A helical surface on which charged side chains sit among exposed aromatic rings poses an awkward chemical problem: a binder has to cover the rings while finding partners for the polar groups it takes out of water. Here that surface belonged to a RelE/ParE family toxin from a type II toxin-antitoxin system of Acidobacteriota, and the binder was an antibody Fv. All the structures and binding effects described were predicted by computation, and none was measured.

The target sequence: MHELPLTADDHSVHSRGADTELAEAREWYAHQREDLDLEFMQSIDDAFSRIVANPHQYPNVYRSLRRCVVHRFPFAIFYELAVDEVKVIAVFHSRRDPERWKSRG

The starting Fv: VH: QVQLVQSGAEVKKPGASVKVSCKVSGYNFLFSSVHWVRQAPGKGLEWMGGFYSGFGEAIYAQKFQGRVTMTEDTSTDTAYMELSSLRSEDTAVYYCATPNNERISGFAFGPWGQGTLVTVSS VL: QSVVTQPPSVSAAPGQKVTISCSGSSSNIGRYSVSWYQQLPGTAPKLLIYDNNKRPSGIPDRFSGSKSGTSATLGITGLQTGDEADYYCGTYDRSLGIGVFGGGTKLTVL

Structure prediction before any mutation:
């Protein structure tokens, strides 16, 4: 679990819930295997990059929420689009109850 | 504002089990972890483990592996820690705590519950 | 013994400054952020510092934290008699795969 924070892009903001979920997941993966937390964060950064590069590429899955699957890890990024920004609403484990992220939207 | 309220003090005999509850209010229990830290009389803090709601699983310190179970009841926002096969050395104050919600990395615990004294005596 | 060590006690007069050290290794402090806790007699610990040097809301700025190499330091200025407490550092240790606390430091304000 390294000290370097995720760097938000100029075109994205994260909810407090999403940042908390990232911190918890980083901590979880650090417990599982050496440097797995770094690999997880790289996959998260790659997913953020895909969203920023083409924010409309992923369809709405609930109201205004869109979902981007994180590669290699059982996570998804839930986000909404605003005029000039991507608002990350949740970062949530794919196999958990969908009501957990719908309450955010 | 987050508050953690724990169950009351317990007196147990060696070989018994104890289950301590920790009711959490004021934040979304479903997206965080609850950790358990104990403190024997006159001693320092000892991390026992934590339940990660996002994964539905706990991580235990190796010292307690096989004797401790940490669970949650999301319908009542209550976390539980059960320690079995109690010994006199398990006499301690048991705290629950949640991670600081602005931390970027590492273990940073606060708020904390008020503590639950568990006394193991014959 | 904890893999992270603190002096067992420190003391200073009211109004003075004190520092409390937290010494570890490349498997813990050298790699991960440090937190600090105050435990007043008979009470639960309270988070003073997270992410090496950040204060939660409500913690006065006379409490400060820093980290260099494999060591961390809690600084307390303008000491008050109410600061008399036990102080703990905490971090993650990669070799053990768990969170660890230092052994604690008793601060006496004389």
């Amino acid at each position: 679990m390294h000290e370097l924070p995720l760097t938000a892009d100029d075109h994205s903001v994260h909810s407090r819930g999403a940042d908390t979920e990232l911190a918890e997941a980083r901590e979880w993966y650090a417990h599982q295997r050496e440097d797995l937390d770094l690999e997880f964060m790289q996959s998260i950064d790659d997913a953020f990059s895909r969203i920023v590069a083409n924010p409309h590429q992923y369809p709405n899955v609930y109201r205004s929420l869109r979902r981007c699957v994180v590669h290699r890890f059982p996570f998804a990024i839930f986000y909404e689009l605003a005029v000039d920004e991507v608002k990350v609403i949740a970062v949530f484990h794919s196999r958990r109850d969908p009501e957990r992220w719908k309450s955010r939207g | 504002q987050v508050q953690l309220v724990q169950s009351g003090a317990e007196v147990k005999k060696p070989g018994a089990s104890v289950k301590v509850s920790c009711k959490v209010s004021g934040y979304n229990f479903l997206f965080s972890s609850v950790h358990w830290v104990r403190q024997a009389p006159g001693k320092g803090l000892e991390w026992m483990g934590g339940f990660y709601s996002g994964f539905g699983e706990a991580i235990y310190a190796q010292k307690f592996q096989g004797r401790v179970t940490m669970t949650e009841d999301t319908s009542t926002d209550t976390a539980y820690m059960e320690l079995s096969s109690l010994r006199s050395e398990d006499t301690a104050v048991y705290y629950c705590a949640t991670p600081n919600n602005e931390r970027i990395s590492g273990f940073a615990f606060g708020p904390w519950g008020q503590g639950t004294l568990v006394t193991v005596s014959s | 013994q904890s893999v992270v060590t603190q002096p067992p006690s420190v003391s200073a007069a009211p109004g003075q400054k004190v520092t409390i050290s937290c010494s570890g290794s490349s498997s813990n402090i050298g790699r991960y952020s440090v937190s600090w806790y105050q435990q007043l007699p008979g009470t639960a610990p309270k988070l003073l510092i997270y992410d090496n040097n950040k204060r939660p809301s409500g913690i006065p700025d006379r409490f400060s934290g820093s980290k260099s190499g494999t060591s961390a330091t809690l600084g307390i200025t303008g000491l008050q008699t109410g600061d008399e407490a036990d102080y703990y550092c905490g971090t993650y240790d990669r070799s053990l795969g768990i969170g660890v606390f230092g052994g604690g430091t008793k601060l006496t304000v004389l």

Numbering runs sequentially along each chain rather than by an antibody scheme. Binder residues carry VH or VL, and unlabelled residues are the toxin's. The starting Fv lay across the helix bearing Glu24, Glu27, Trp28 and His31. It served as the initial reference, meaning the best design so far, from which each variant was made and against which it was judged.

The first variant, VH Ser33His + VH Arg103Trp, replaced a serine hydrogen-bonded to Glu24 and an arginine salt-bridged to Glu24 and Glu27. It ranked worse, and the Fv could not be placed reliably on the toxin. Taking familiar partners away from the glutamates was a plausible cause, though neither mutation could be blamed alone.

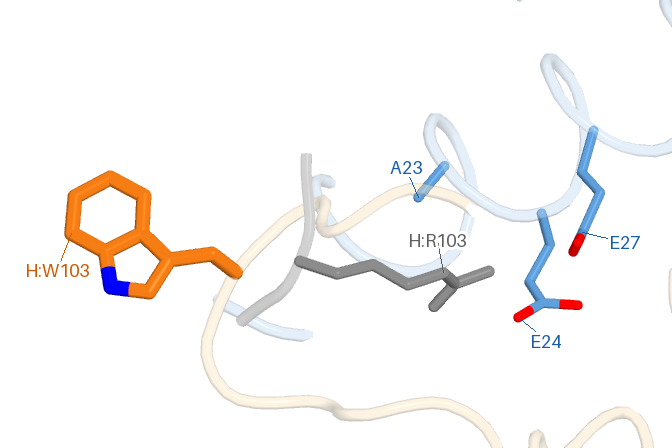
VH Arg103Trp, overlaid on the reference pose near Ala23, Glu24 and Glu27, with the old side chain gray, the new one orange and the toxin's residues blue. Here and below, any dashes link polar atoms that lie close in one sampled model; some don't hold up in repeat predictions, and the text doesn't count them.

In VH Ser33Tyr + VH Pro99Asn + VL Arg94Tyr, the same serine changed along with a proline that grazed Glu24 and an arginine that lay against Glu34 in a salt bridge. This variant was expected to be a weaker binder. No dependable complex emerged, so crowding near Glu24 and a missing charge pair remained conjectures.

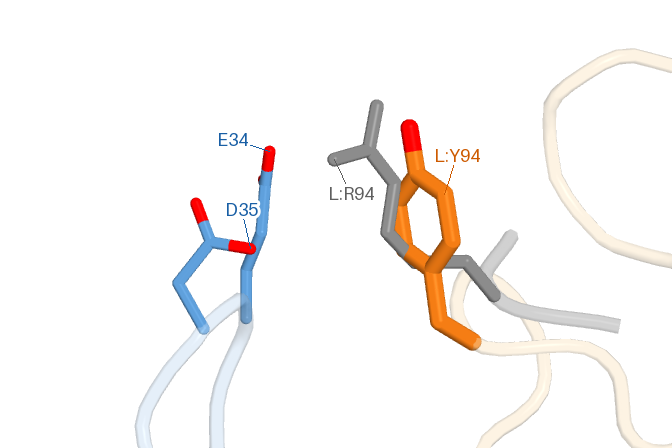
VL Arg94Tyr, overlaid on the reference pose beside Glu34 and Asp35.

VH Arg103Trp + VL Tyr32Glu removed the arginine bridging Glu24 and Glu27, together with a tyrosine that rested on Met1 and bonded to its backbone. The pair was predicted to be harmful, and its binding geometry was uncertain. Both mutations made the Fv more negative, which probably suited this acidic stretch poorly.

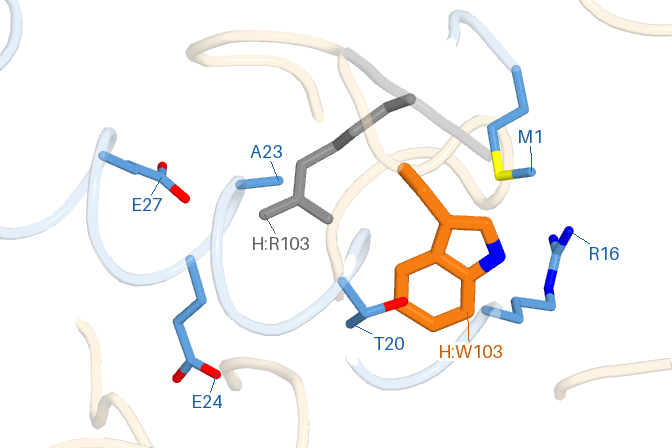
VH Arg103Trp with nearby toxin residues, including Thr20, Ala23, Glu24 and Glu27.

VH Tyr52Phe took the hydroxyl off a residue that hydrogen-bonded to Glu27 and packed against Glu27 and Trp28. It was predicted to be harmless but no improvement, so the reference stood. Phenylalanine kept the packing without the hydrogen bond, and VL Tyr32 lost its bond to Met1. The ring apparently mattered more than the hydroxyl.

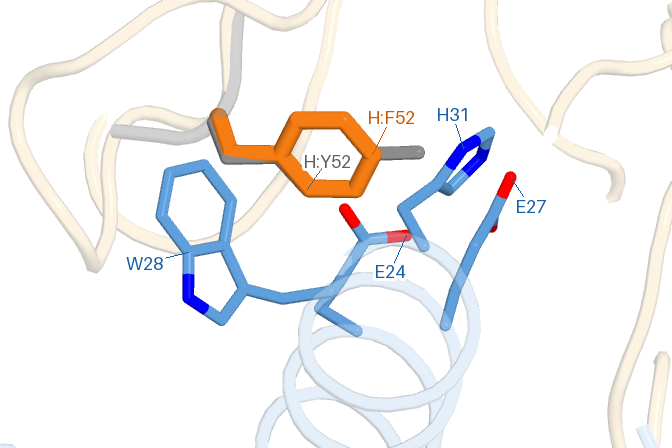
VH Tyr52Phe among Glu24, Glu27, Trp28 and His31.

VH Gly54Asn put a side chain where glycine had only brushed His93 and Arg96. The variant ranked better and became the reference. The asparagine made light contact with a pocket lined by Glu21, Phe75, Val91, Phe92, His93, Arg96 and Arg100. VH Tyr52 gained packing against Glu24, while VL Tyr92 lost its bond to Ala30 and its packing with His31. Partly filling the pocket with a neutral, polar group may have helped, although no strong new contact accounted for the gain.

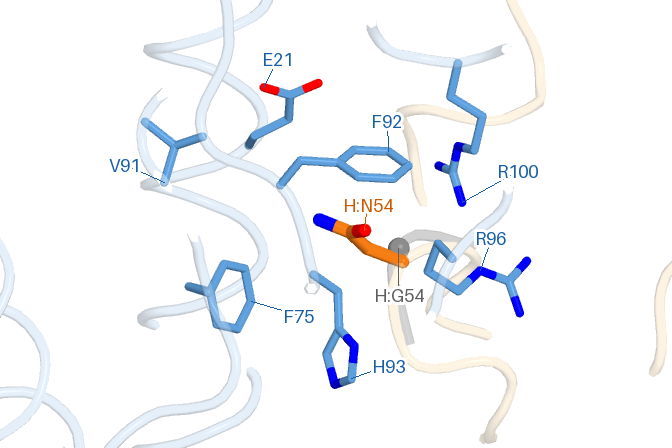
VH Gly54Asn with Glu21, Phe75, His93, Arg96 and their neighbours.

Next came VH Leu30Asp + VH Asn54Asp + VH Glu57Leu. The leucine's backbone had bonded to Arg100, the asparagine had sat loosely in its pocket, and the glutamate had lain against Trp28. By the model, this variant was less likely to bind. VH Asp54 packed against His93 and formed a salt bridge with Arg96, the backbone of VH Asp30 bonded to Arg96, and VH Leu57 still met Trp28. However, VH Tyr52 lost its Glu24 packing and Glu27 bond, and VH Phe31 left Arg100. The new charge pair seemingly did not repay the disturbance around it.

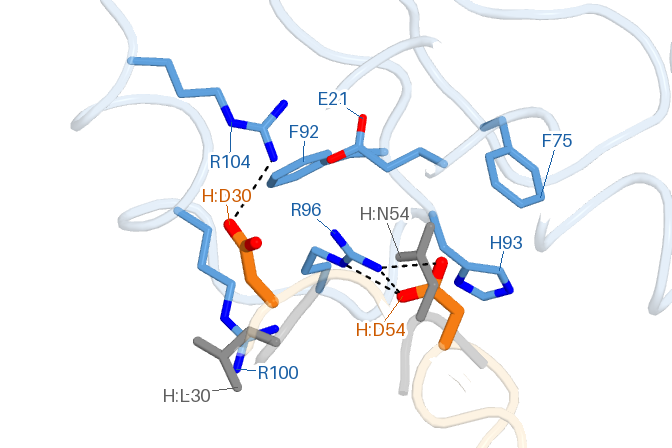
VH Asn54Asp and VH Leu30Asp near His93, Arg96, Arg100 and Arg104.

VH Phe55Trp enlarged a ring nestled among Ala25, Trp28, Tyr29, Phe75 and His93. It ranked about the same and was not kept. Tryptophan reached the same residues, while neighbouring contacts with Glu24, Arg100 and Arg104 dropped away. Phenylalanine probably covered this patch adequately already.

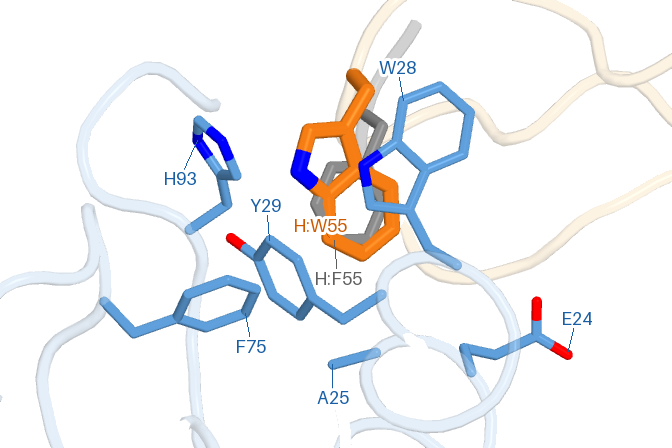
VH Phe55Trp among Ala25, Trp28, Tyr29, Phe75 and His93.

VH Asn54Thr + VH Arg103Ser + VL Arg31Ser altered the pocket asparagine, the arginine paired with Glu24 and Glu27, and an arginine that lay on and bonded to His2. The variant ranked far worse and gave no trustworthy arrangement of the complex. Losing positive charges opposite an acidic surface was a likely contributor, but the branched threonine could also have been at fault.

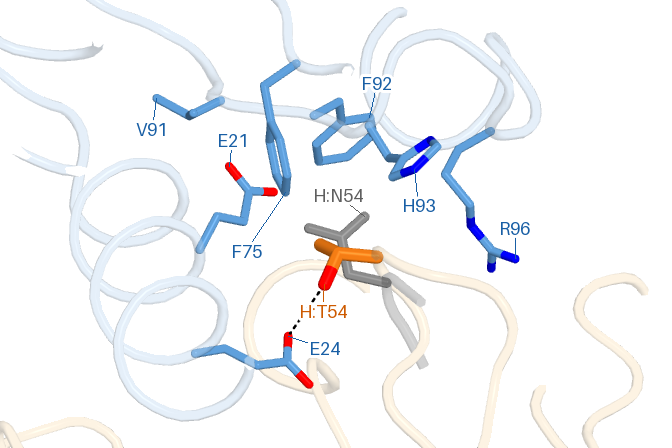
VH Asn54Thr with surrounding residues, including Glu21, Glu24, Phe75 and His93.

VH Ser33Ala + VH Asn54Gln removed the hydroxyl bonded to Glu24 and lengthened the amide that loosely occupied the pocket. The combination was predicted to be harmless, without displacing the reference. Alanine only skimmed Glu24, whereas glutamine packed against Glu21 and Phe75 and bonded to the Glu21 backbone. Bonds to Arg26 and Glu3 disappeared elsewhere, so gains and losses may have cancelled.

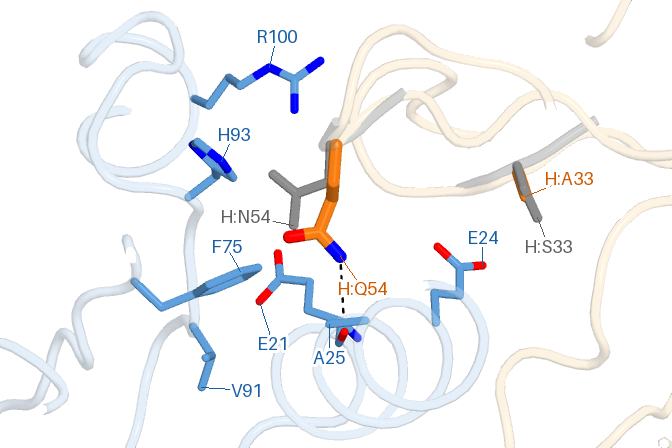
VH Asn54Gln and VH Ser33Ala near Glu21, Glu24, Ala25 and Phe75.

VH Ser105Asp placed an acid where serine had leaned on Glu3. By the model, binding was about as likely as before, and the mutation was left behind. The aspartate formed a salt bridge with Arg26, while VL Ser33 lost its backbone bond to Glu3. A salt bridge often does little more than repay the cost of desolvating its charges, which may have been the case here.

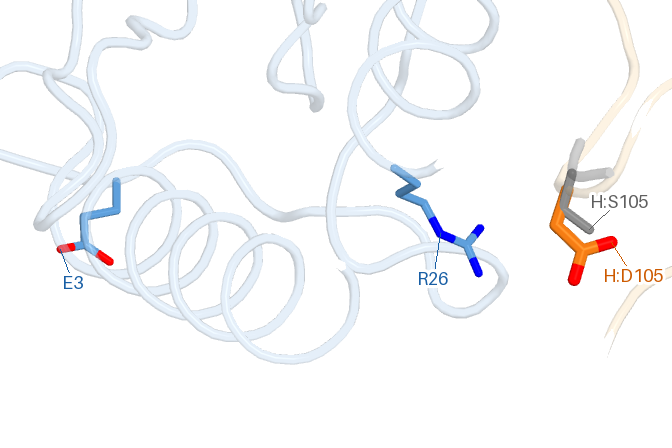
VH Ser105Asp with Glu3 and Arg26.

VL Gly97Leu changed a residue that had engaged His31 only through a backbone hydrogen bond. It was predicted to be helpful and was carried forward. Leucine preserved that bond and packed against His31 and Arg33. VH Trp47 and VH Tyr52 also closed on His31, the tyrosine bonding to it instead of Glu27, while contacts with Arg100 and Glu3 lapsed. Better enclosure of the histidine was the likely benefit.

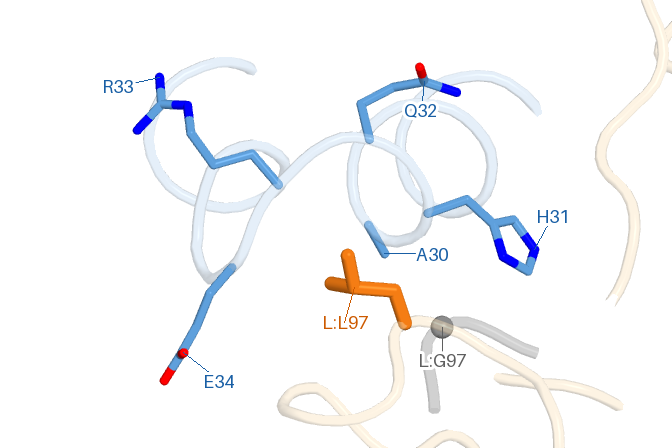
VL Gly97Leu beside the stretch from Ala30 to Glu34.

VH Ser53His + VL Gly99Asn replaced a serine whose backbone bonded to Arg96 and a glycine at the fringe of His31. The variant was expected to be a stronger binder and became the reference. VH His53 kept the backbone bond, and VL Asn99 added a hydrogen bond to His31. VH Asn54 now bonded to Glu24 and Arg96, and the VH Phe107 backbone to Glu27, although VH Ser33 let go of Glu24. The reorganised polar network probably helped, but the credit could not be divided between the mutations.

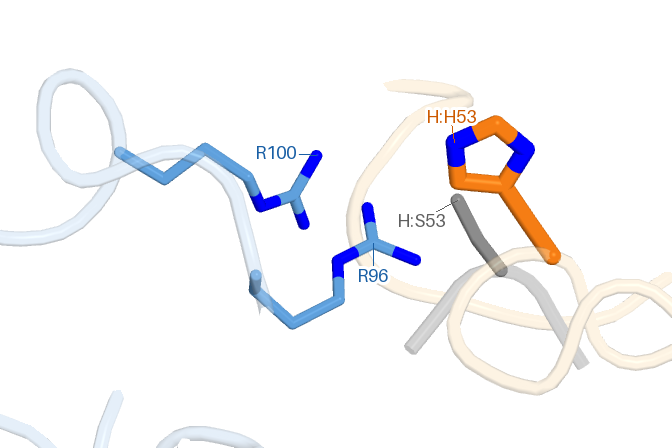
VH Ser53His with Arg96 and Arg100.

VH Glu57Ile exchanged the glutamate lying against Trp28 for a branched hydrocarbon. It was expected to be a much weaker binder. Isoleucine still touched Trp28, but the bonds from VH Asn54 to Glu24 and VH Phe107 to Glu27 were gone, as was VL Leu97's packing with Glu34. The local contact did not explain so large a drop. Since leucine here had also belonged to a poorer variant, the glutamate's charge or polarity may have helped to seat the loop.

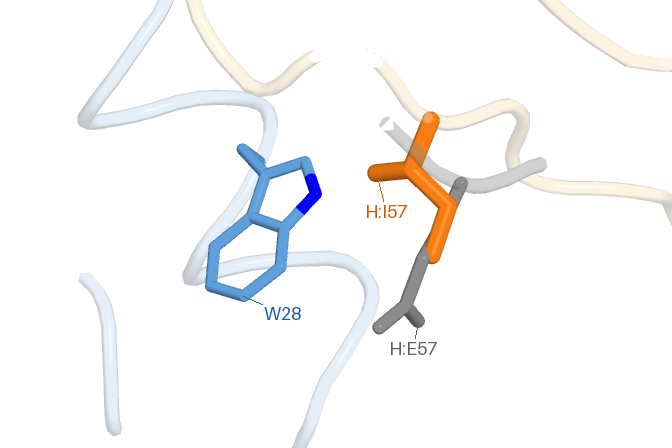
VH Glu57Ile beside Trp28.

VH Ile59Val + VH Phe107Trp shortened a side chain touching Trp28 and His31 and enlarged one that met Glu27 through packing and a backbone bond. The variant ranked level with the reference, which stayed. Valine kept the same partners, and tryptophan reached Ala30 but gave up the bond. New packing appeared at Tyr29 and Leu38 while VL Asn99 lost its bond to His31, suggesting a roughly even trade.

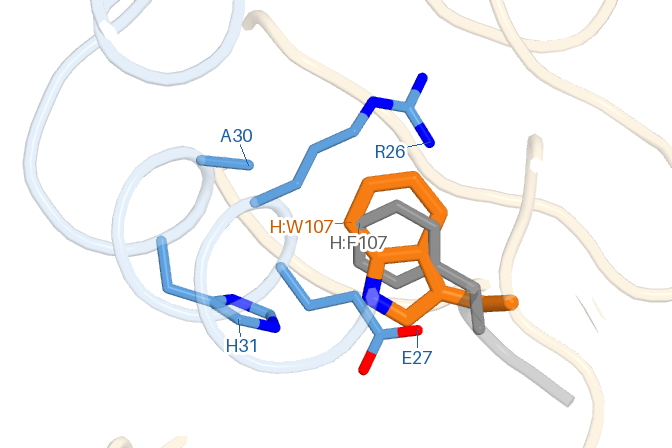
VH Phe107Trp with Arg26, Glu27, Ala30 and His31.

In VH Leu30Ile + VH Tyr52Phe + VH Glu102Tyr, the leucine had scarcely reached Arg100, the tyrosine had covered Glu24, Glu27 and Trp28 while bonding to Glu27, and the glutamate had paired with Arg16. By the model, this variant was more likely to bind, and all three mutations were kept. VH Ile30 packed against Arg16 and Thr20, VH Phe52 retained the ring contacts, and VH Tyr102 found no consistent partner. Backbone bonds formed from VH Asn28 to Arg16 and from VH Ser33 and VH His53 to Glu24, while Glu27 lost its salt bridge with VH Arg103 and its bond with VH Phe107. VH Tyr52Phe alone had been neutral in an earlier background, so the gain perhaps came from the other mutations or from a joint resettling of the loops.

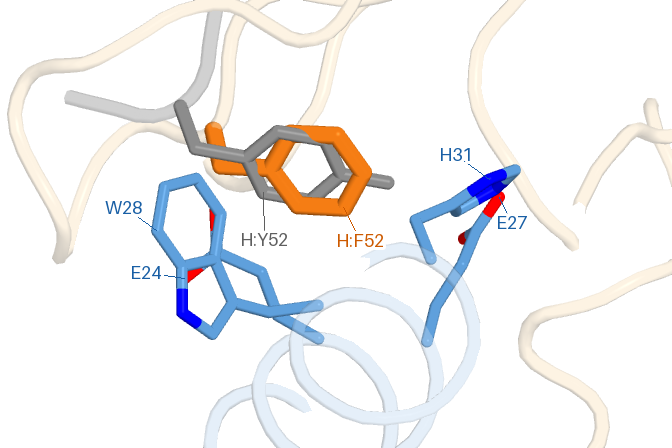
VH Tyr52Phe with Glu24, Glu27, Trp28 and His31.

VH Phe52Gln put an amide in place of the ring spanning Glu24, Glu27 and Trp28. It was predicted to be very harmful. Glutamine retained only Trp28, and despite some new packing nearby, VH Ile30 left Thr20 and VH Phe55 left Glu24. With tyrosine and phenylalanine both accepted here, a broad, flat ring seemed to be what the position needed.

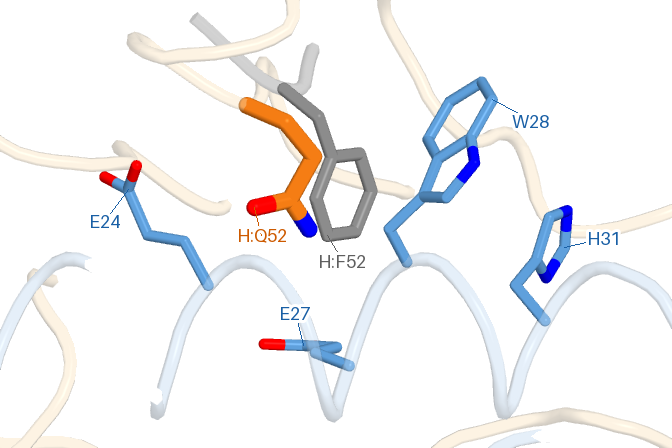
VH Phe52Gln with Glu24, Glu27, Trp28 and His31.

VH His35Tyr + VL Leu97Ser changed a histidine hydrogen-bonded to Glu27 and the leucine that bonded to His31 and covered His31, Arg33 and Glu34. The variant ranked worse. VH Tyr35 bonded to and packed against Glu27, but VL Ser97 kept only its backbone bond, and VH Ile30 came away from Arg16 and Thr20. Losing the leucine's packing fitted the earlier comparison with glycine, though the tyrosine might have contributed.

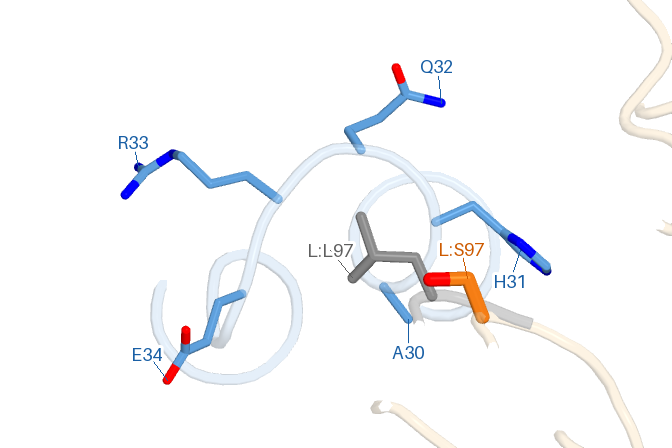
VL Leu97Ser beside the stretch from Ala30 to Glu34.

The best design overall therefore carried VH Leu30Ile + VH Tyr52Phe + VH Ser53His + VH Gly54Asn + VH Glu102Tyr + VL Gly97Leu + VL Gly99Asn. It ranked far better than the starting Fv, and its interface was predicted with confidence.

Its sequence: VH: QVQLVQSGAEVKKPGASVKVSCKVSGYNFIFSSVHWVRQAPGKGLEWMGGFFHNFGEAIYAQKFQGRVTMTEDTSTDTAYMELSSLRSEDTAVYYCATPNNYRISGFAFGPWGQGTLVTVSS VL: QSVVTQPPSVSAAPGQKVTISCSGSSSNIGRYSVSWYQQLPGTAPKLLIYDNNKRPSGIPDRFSGSKSGTSATLGITGLQTGDEADYYCGTYDRSLLINVFGGGTKLTVL

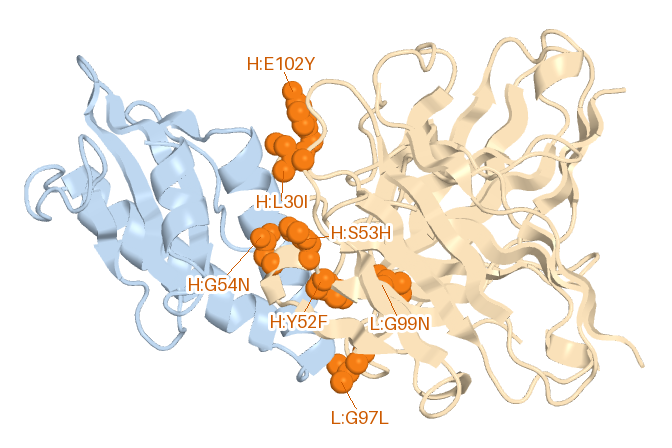
The whole final complex, with the toxin pale blue, the Fv pale orange and the side chains that differ from the start as orange spheres.

The predictions favored a binder that covered Trp28 and His31 with hydrophobic side chains and met the neighbouring polar groups with hydrogen bonds. Around Trp28, that meant aromatic rings at VH 52 and VH 55, isoleucine or valine at VH 59, and glutamate retained at VH 57. Around His31, it meant leucine at VL 97, supported by VH Trp47, VL Tyr92 and VL Asn99. A neutral amide suited VH 54, where asparagine ultimately linked Glu24, Arg96 and Arg100. Only VH Gly54Asn and VL Gly97Leu were predicted to help as single mutations. A small residue at VH 33 faced Glu24, VH His35 bonded to Glu27, and VL Arg31 and VL Arg94 supplied positive charge by Glu34 and Asp35.

The predictions most clearly disfavored trading the VH 52 ring for glutamine or putting isoleucine at VH 57. On the weaker evidence of combined mutations, they also argued against bulk at VH 33, shrinking VL Leu97, and removing arginines facing the acidic surface, including VH Arg103, although its salt bridges did not persist in the final complex. Larger rings and extra salt bridges brought no predicted advantage in variants where existing contacts gave way.